Designing a minibinder against a nitroreductase family deazaflavin-dependent oxidoreductase

The most distinctive residue of this site is a phenylalanine in the middle of the target's first helix, a broad aromatic ring open to a partner. The target is a nitroreductase family deazaflavin-dependent oxidoreductase from a Caldilineaceae bacterium, and the binder is a 68-residue chain with two helices and a loop-like tail.

Target sequence: MANPFFKLFIASHVGLYRMTKGKLGGTMGTNEILLLTTTGRKSGKVRTTPVVFFRDKATFIVVASNGGAANHPAWYHNLVADRKASITVKGEEIQVKASEATGKERARLWKTITDKADQFAQYQTKTEREIPVMVLKR
Starting binder sequence: MTEKEKEAFKLMEEYFKAADEAVKAVAKVEKNGLPETEELRRRKKDVATAFSNVVEKVQKNFPDLELD

The predicted pose of the binder on its target:
């Protein structure tokens, strides 16, 4: 697969989302999307990717499932390297700090997420890595 | 071009067609000051489905593809 075509595809979707303030491109299947903007750990450049998210009280939850692939998605590694990030939720840009949910907190969030979107339980069956659950706070 | 690449490109073409139609539908609604039409609702769903189809295919067929 030529990586440039997938990058163009993602950039096009980000543009569609931004231009329409999430009226178009605000979902993937039936799941709501935000735009996650991180600092690329290798390049130092700002990177934006659409990510399915869930709400938990006043926080936003994103799951580093990568469709059940063996490796974590690049945005997870970017957030580990620099916990400061921004998200765009429809028309609102929000500055956030990321942390990884562990222990009982992860268990609670994972249950909530898989109850709402069974696909994430299916992703976990495809890989031996424990899929990270990331908490994004204002 | 490999068969897996052809499959992904076909789905990307479907995505761009769906996105184009949805943009036209949004423009019509906004130009006329209308509430969301049934056509716009359908076009939004088409974009969501088409986006999901591309992502799923790429993740399945190119699991080692590094993004960023």
């Amino acid at each position: 697969m030529a990586n440039p075509f997938f990058k163009l595809f993602i950039a096009s979707h980000v543009g569609l989302y931004r231009m329409t303030k999430g009226k178009l491109g605000g979902t993937m299947g039936t799941n709501e999307i935000l735009l996650l903007t991180t600092t690329g750990r290798k390049s130092g450049k700002v990177r934006t990717t659409p990510v399915v998210f869930f709400r938990d009280k006043a926080t936003f939850i994103v799951v580093a499932s990568n469709g059940g692939a063996a490796n974590h998605p690049a945005w997870y590694h970017n957030l580990v390297a620099d916990r400061k990030a921004s998200i765009t939720v429809k028309g609102e840009e929000i500055q956030v700090k990321a942390s990884e949910a562990t222990g009982k907190e992860r268990a609670r969030l994972w249950k909530t997420i898989t109850d709402k979107a069974d696909q994430f339980a299916q992703y976990q069956t495809k890989t031996e890595r424990e899929i990270p659950v990331m908490v994004l706070k204002r | 071009m490999t068969e897996k690449e052809k499959e992904a490109f076909k789905l990307m073409e479907e995505y761009f067609k769906a996105a184009d139609e949805a943009v036209k539908a949004v423009a019509k609604v906004e130009k006329n000051g209308l509430p969301e039409t049934e056509e716009l609702r359908r076009r939004k769903k088409d974009v969501a489905t088409a986006f999901s189809n591309v992502v799923e295919k790429v993740q399945k067929n190119f699991p080692d593809l590094e993004l960023d």

That phenylalanine is the target's F9. Around it lie F5, F6, I10 and H13 on the same helix, then a loop with K23, L24, T27 and M28, and a strand edge with R47, T49 and P50. In the starting design, F51 on the binder's second helix sits against F9, I10, H13, M28, I33 and P50 of the target. Binder Y15 packs on F9 and H13 and hydrogen-bonds to H13, binder E30 forms a salt bridge with target K23, and binder D68 forms one with target R47. The structures and the binding outcomes described here are all computed; none has been measured.

The first design carries A8G/F16Y, both on the binder's first helix, and is much less likely to bind, by the model. A8 only grazes target M1, while F16 packs on target S12. With both substitutions the model no longer settles on a way of docking, so the new contacts can't be read. The tyrosine adds a polar hydroxyl to an apolar ring, which may be unwelcome here, but the pair doesn't separate the two effects. The parent sequence stays as it was.

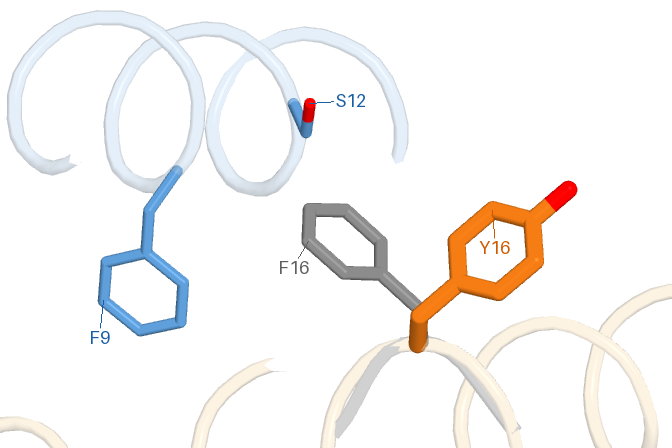
Binder substitution F16Y, with the variant laid onto the earlier design's pose, near target F9 and S12; the old side chain is gray, the new one orange and the target's residues blue. Here and below, any dashes link polar atoms that lie close in one sampled model; only those that persist from model to model count as bonds in the text.

Y15F/F51Y takes a hydroxyl from one aromatic residue and gives one to another. The modelled interaction gets much weaker, and the parent is kept. Y15 loses the group that lets it hydrogen-bond to target H13, and F51, the binder's broadest apolar contact, gains a polar one. Either change could plausibly hurt, but no reliable docked arrangement emerges to show which does.

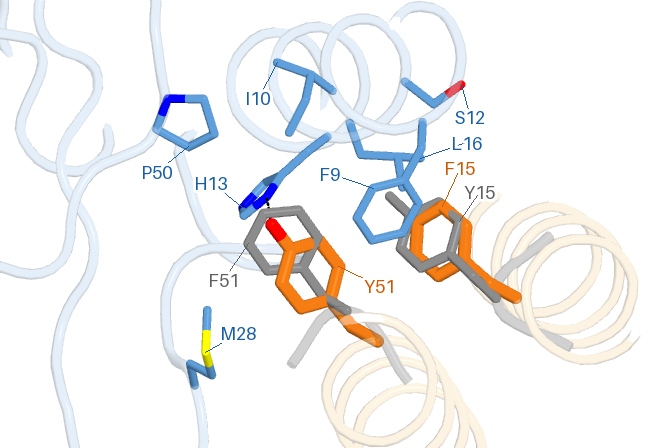
Binder substitutions Y15F and F51Y, with target F9, I10, S12, H13, L16, M28 and P50.

E30K/D68K reverses the charge at two positions, and this design is predicted to bind far more weakly than the parent, which remains in place. Binder E30 had paired with target K23, and K30 finds no lasting partner. Binder D68 had paired with target R47, and K68 now sits near that arginine with the same charge. Losing two attractions and gaining a repulsion is a likely reason for the drop.

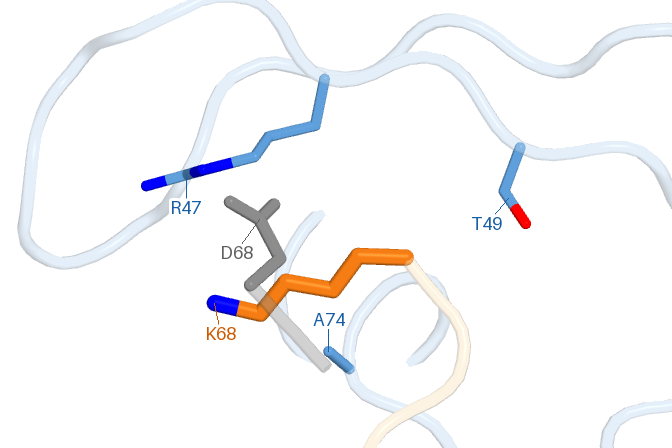
Binder substitution D68K, with the old binder laid onto the new pose, near target R47, T49 and A74.

A19V/A22G changes two small residues on the first helix. It is a better predicted binder and becomes the new parent sequence. A19 hardly reaches target L16, whereas V19 packs against it. A22 packed on target L24, and G22 has only a slight touch there. The larger apolar side chain at 19 probably helps, though the effect of the glycine can't be told apart from it.

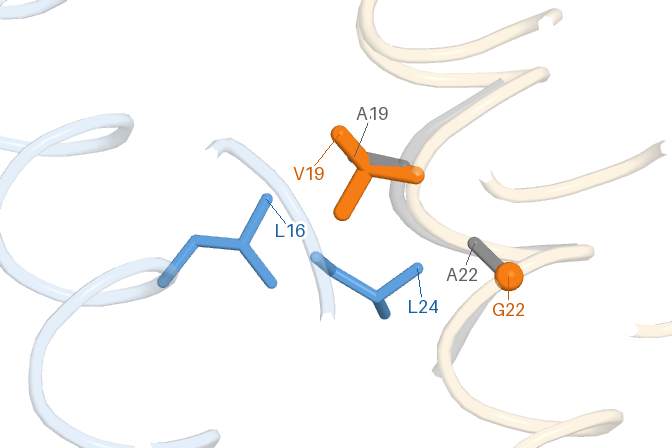
Binder substitutions A19V and A22G, with target L16 and L24.

F9L/L67V trims one apolar residue on the first helix and one in the tail. By the model, this design is about as likely to bind as its parent, so nothing is carried forward. Binder F9 touches target M1 and F5, and L9 keeps only F5. Binder L67 packs on target F6, while V67 packs on K7 instead. Both replacements stay apolar, which may be why the change costs so little.

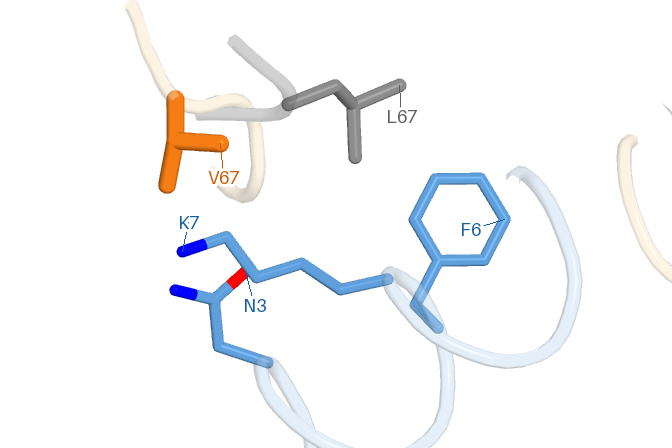
Binder substitution L67V, with target N3, F6 and K7.

Y15E/D68E puts a glutamate at each position, and the result is expected to be a much weaker binder; the parent stands. Y15 still packs on target F9 and H13 and hydrogen-bonds to H13, and a charged, non-aromatic side chain is a poor substitute for that ring. D68 packs on target R47 and bonds to it through its own backbone. E68 keeps the charge, so charge alone doesn't account for the loss, and without a dependable pose the contacts don't settle it.

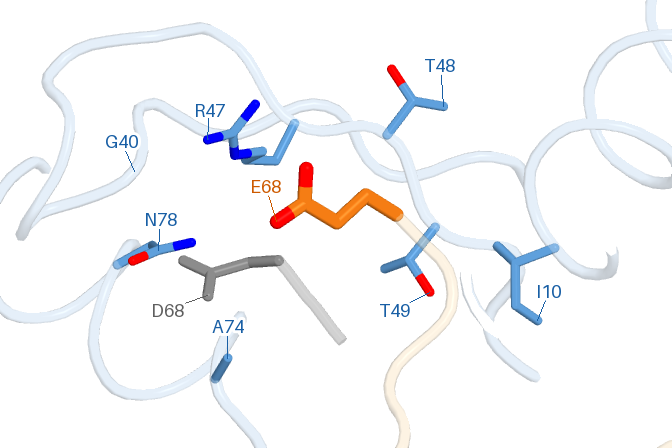
Binder substitution D68E, with the variant laid onto the earlier design's pose, near target I10, G40, R47, T48, T49, A74 and N78.

V54I/E66Y enlarges an apolar residue on the second helix and replaces an acid in the tail. It is a far poorer predicted binder, and the parent is retained. V54 packs on target F9, and E66 forms a salt bridge with target K42. Tyrosine can't carry that charge, so the lost salt bridge may contribute. The model gives no trustworthy placement for either new side chain.

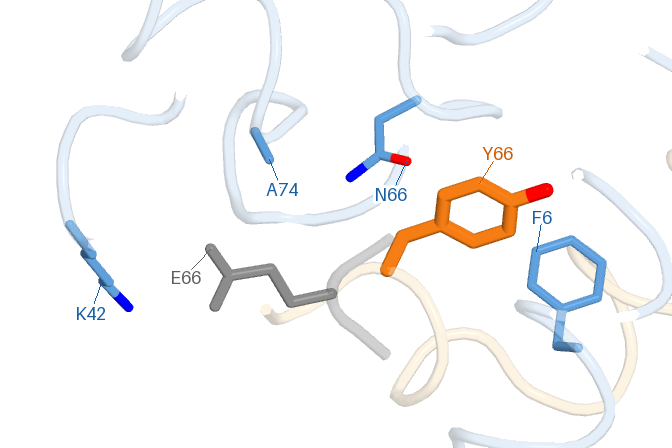
Binder substitution E66Y, with the variant laid onto the earlier design's pose, near target F6, K42, N66 and A74.

A48S/F62L makes one small residue polar and swaps an aromatic residue for an aliphatic one. The predicted binding is essentially unchanged, and the parent carries on. A48 packs on target T27, and its backbone hydrogen-bonds with the backbone of G29. S48 still packs on T27 and adds side-chain hydrogen bonds to T27 and to the backbone of T27 and G29. L62 packs on target M1, just as F62 did. The added hydrogen bonds bring no predicted gain, and the contacts don't say why.

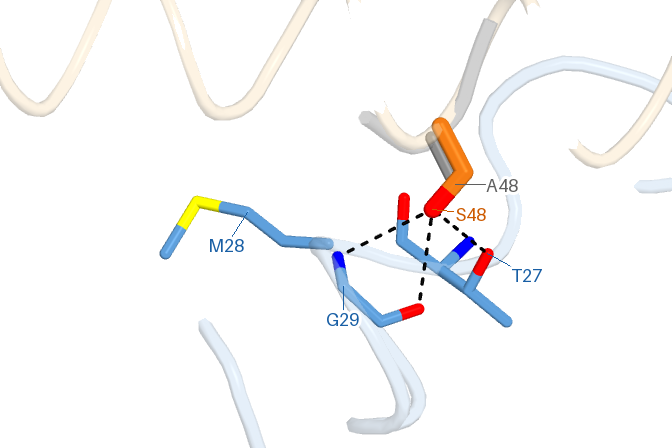
Binder substitution A48S, with target T27, M28 and G29.

F16I/A48Q removes an aromatic ring from the first helix and lengthens a small side chain on the second. The model rates this design much less likely to bind, so the parent is unchanged. F16 now packs on both F9 and S12 of the target, and isoleucine lacks its ring. Glutamine is also far bulkier than the alanine beside T27 and G29. Either could be at fault, since the docking itself becomes uncertain.

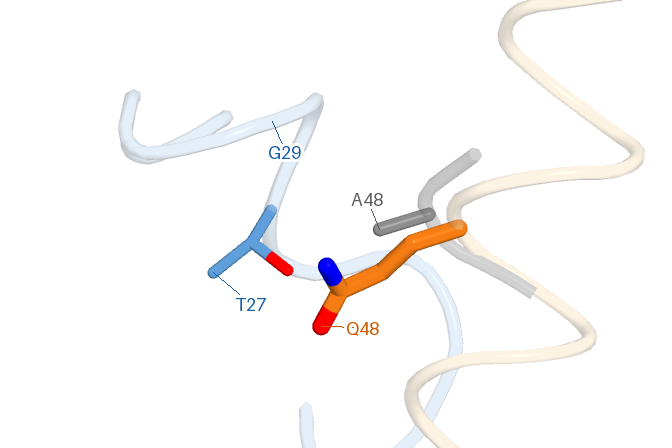
Binder substitution A48Q, with target T27 and G29.

E5R/F16Y reverses a charge near the start of the binder and brings tyrosine back to position 16. The modelled interaction weakens sharply, and the parent stays. E5 packs on target M1 and its side chain hydrogen-bonds to the M1 backbone; F16 rests on F9 and S12. No firm pose survives. Tyrosine at 16 has now appeared in two much weaker designs, which suggests that the added hydroxyl is poorly tolerated, although it had a different companion each time.

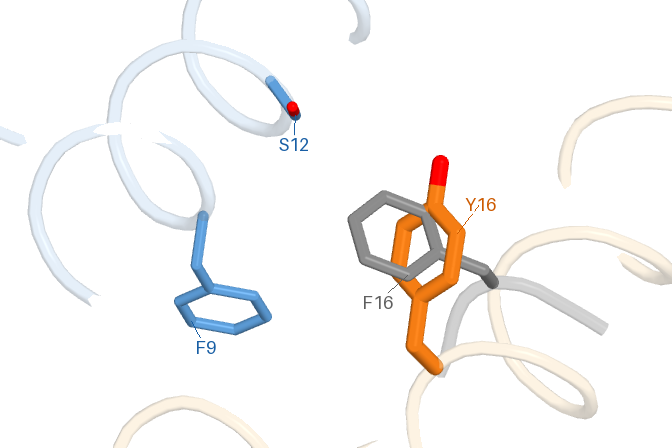
Binder substitution F16Y, with the variant laid onto the earlier design's pose, near target F9 and S12.

E30D/V58I shortens an acid and enlarges an apolar side chain. It is predicted to bind more tightly and becomes the parent sequence. D30 keeps the salt bridge with target K23, and I58 keeps V58's packing on target F6. Binder residues A8, F9 and F62 now also reach F6, while E5 gives up M1. The larger isoleucine plausibly favors the apolar grouping around F6, but the two substitutions arrive together.

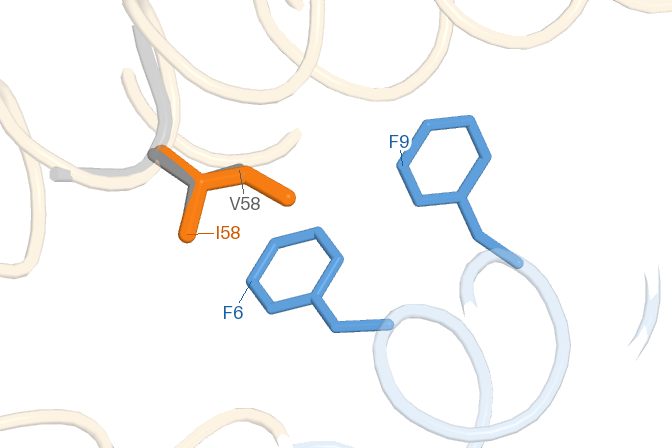
Binder substitution V58I, with target F6 and F9.

V26L/D30E/K57F/L65V makes four changes, one of which restores the glutamate at 30. This design is more likely to bind, by the model, and replaces the parent. V26 packs on target L24 alone, while L26 spreads over T20, K23 and L24. E30 keeps the salt bridge with K23, V65 stays on F6, and position 57 has no lasting target contact with either residue. The wider apolar reach of L26 is the clearest change at the interface, though not proof of its cause.

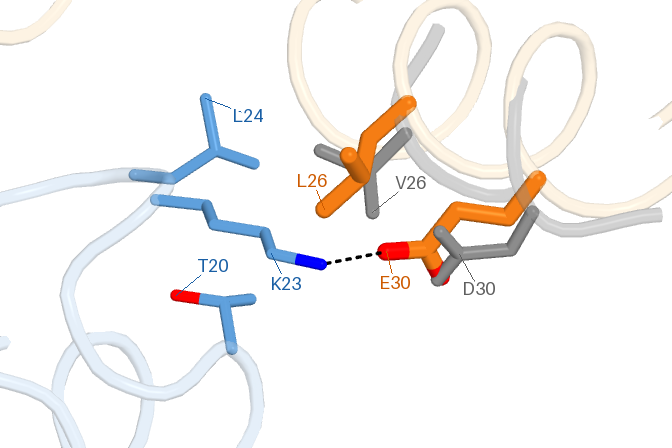
Binder substitutions V26L and D30E, with target T20, K23 and L24.

V47F/S52I adds apolar bulk at two positions on the second helix. The result is a poorer predicted binder, and the parent is kept. F47 gains packing on target H13, L16 and L24, where V47 had only slight contact, and I52 stays on M28 as S52 did. Yet A48 loses both T27 and its backbone hydrogen bond with G29. The extra bulk may disturb that close approach, so new contacts needn't mean better predicted binding.

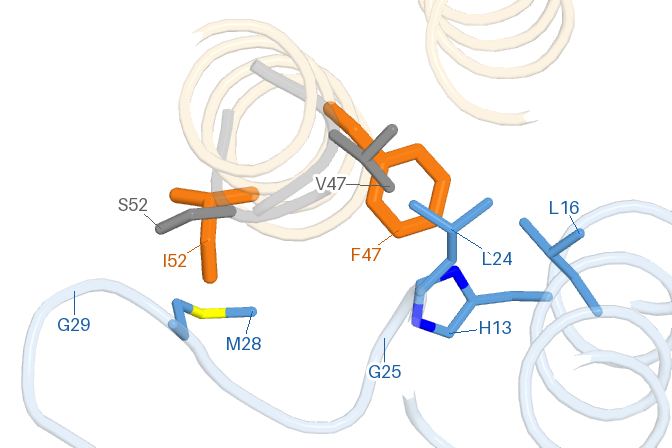
Binder substitutions V47F and S52I, with target H13, L16, L24, G25, M28 and G29.

K44Y/F62V replaces a lysine with an aromatic residue and trims a phenylalanine in the tail. Predicted binding falls a long way, and the parent remains. Y44 still packs on target K23 and adds L24, so lost contact at 44 is not the explanation. V62 no longer packs on F6 and only brushes M1. The smaller apolar surface at 62 is one plausible cause.

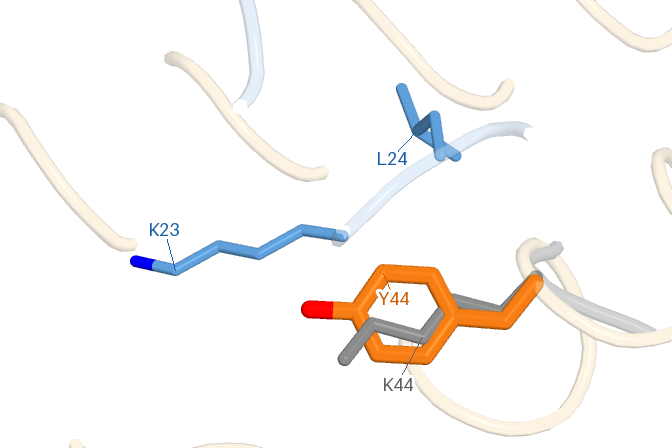
Binder substitution K44Y, with target K23 and L24.

K44Q/D68V removes a charge from each of two positions, and the design is expected to bind about as strongly as the parent, which is not replaced. K44 packs on K23, and Q44 hydrogen-bonds to the K23 backbone. D68 now packs on T49, P73, A74 and W75, with side-chain hydrogen bonds to the backbone of A74 and W75. V68 keeps T49 and W75 and bonds through its own backbone to R47 and A74. Its apolar packing may offset the lost side-chain bonds.

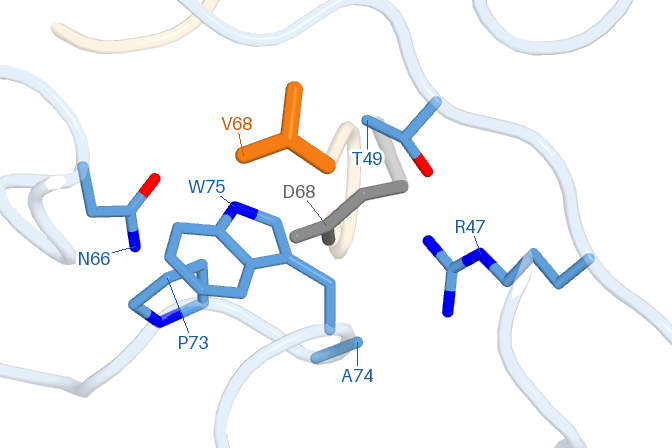
Binder substitution D68V, with target R47, T49, N66, P73, A74 and W75.

K44H/E66L places a ring at 44 and an apolar side chain at 66. It is predicted to bind more weakly, so the parent continues. H44 leaves K23 and packs on L24 and T27. E66 has only slight contact with K7 and A74, and L66 has no steady one. Contacts on F6 from binder A8 and F62 also disappear. The pair doesn't show which substitution is responsible.

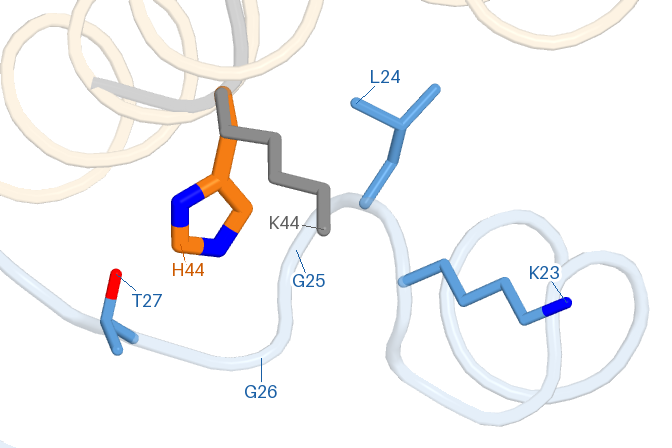
Binder substitution K44H, with target K23, L24, G25, G26 and T27.

L26A/I58V shrinks two apolar side chains, and the modelled interaction gets weaker; the parent holds. L26 covers T20, K23 and L24, while A26 barely meets L24. V58 still packs on F6. The salt bridge between binder E30 and target K23 is lost too. Less apolar surface at 26 is a reasonable explanation, with the smaller residue at 58 a possible contributor.

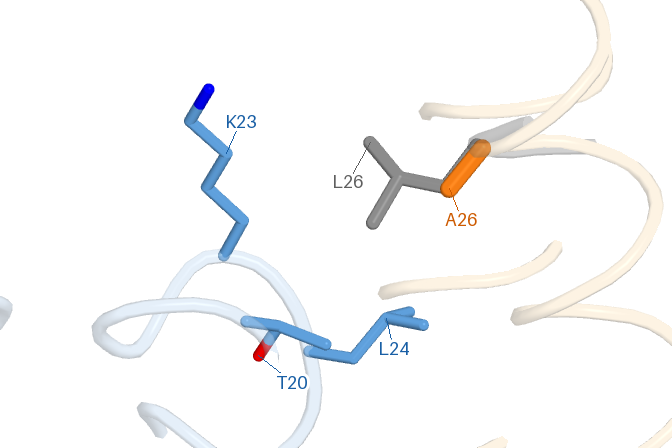
Binder substitution L26A, with target T20, K23 and L24.

L26S/A48H/E56M/D68H alters four positions and is a weaker binder by prediction, leaving the parent in place. S26, small and polar, just touches L24, and the E30 salt bridge disappears again. H48 gains hydrogen bonds to T27 and to the backbone of G25 and G26. H68 keeps T49 but loses P73, A74 and W75. Position 56 has little contact before or after. The losses at 26 and 68 may outweigh the gains at 48.

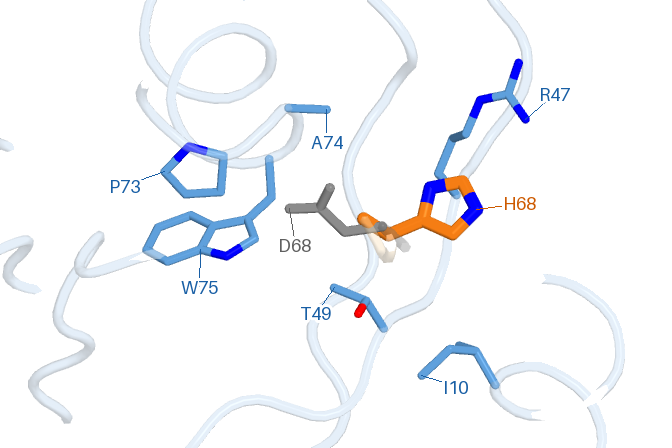
Binder substitution D68H, with target I10, R47, T49, P73, A74 and W75.

The best design is therefore the parent carrying V26L/D30E/K57F/L65V on top of the earlier gains. It differs from the start by A19V/A22G/V26L/K57F/V58I/L65V and is predicted to bind far more tightly, with a confidently modelled interface.

Best binder sequence: MTEKEKEAFKLMEEYFKAVDEGVKALAKVEKNGLPETEELRRRKKDVATAFSNVVEFIQKNFPDVELD

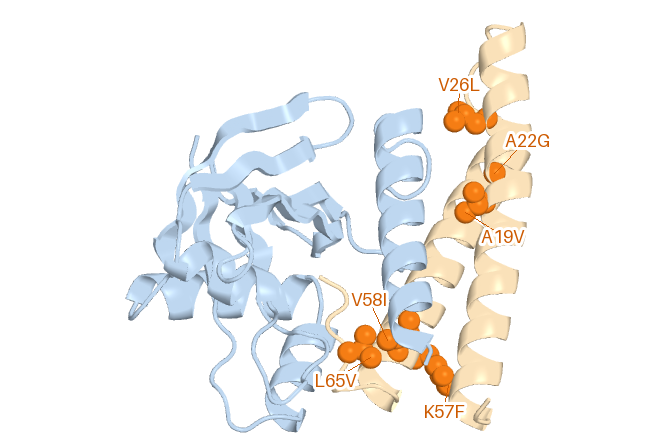
The whole final complex, with the target pale blue, the binder pale orange and the side chains that differ from the start shown as orange spheres.

What this target wants, as far as the predictions go, is an apolar and aromatic surface laid against its first helix, with a few well-placed polar contacts at the edges. They favor phenylalanine at binder positions 16 and 51 and tyrosine at 15, facing target F9 and H13; every replacement tried there belongs to a much weaker design, though always alongside another substitution. They favor leucine at 26, over T20, K23 and L24, since alanine and serine both appear in weaker designs. Valine at 19 and isoleucine at 58 suit L16 and F6, again with some doubt because each came with a partner.

Position 30 calls for an acid opposite target K23: aspartate and glutamate both keep the salt bridge, and lysine can't. Position 48 is best kept small, beside T27 and G29; serine is tolerated, while glutamine and histidine occur only in weaker designs. At 44, lysine or glutamine looks safer than tyrosine or histidine. At 68, aspartate or valine is acceptable, whereas lysine, glutamate and histidine all sit in weaker designs. The predictions advise against adding a hydroxyl to the central phenylalanines, placing positive charge near K23 or R47, and adding bulk on the second helix that costs A48 its contacts.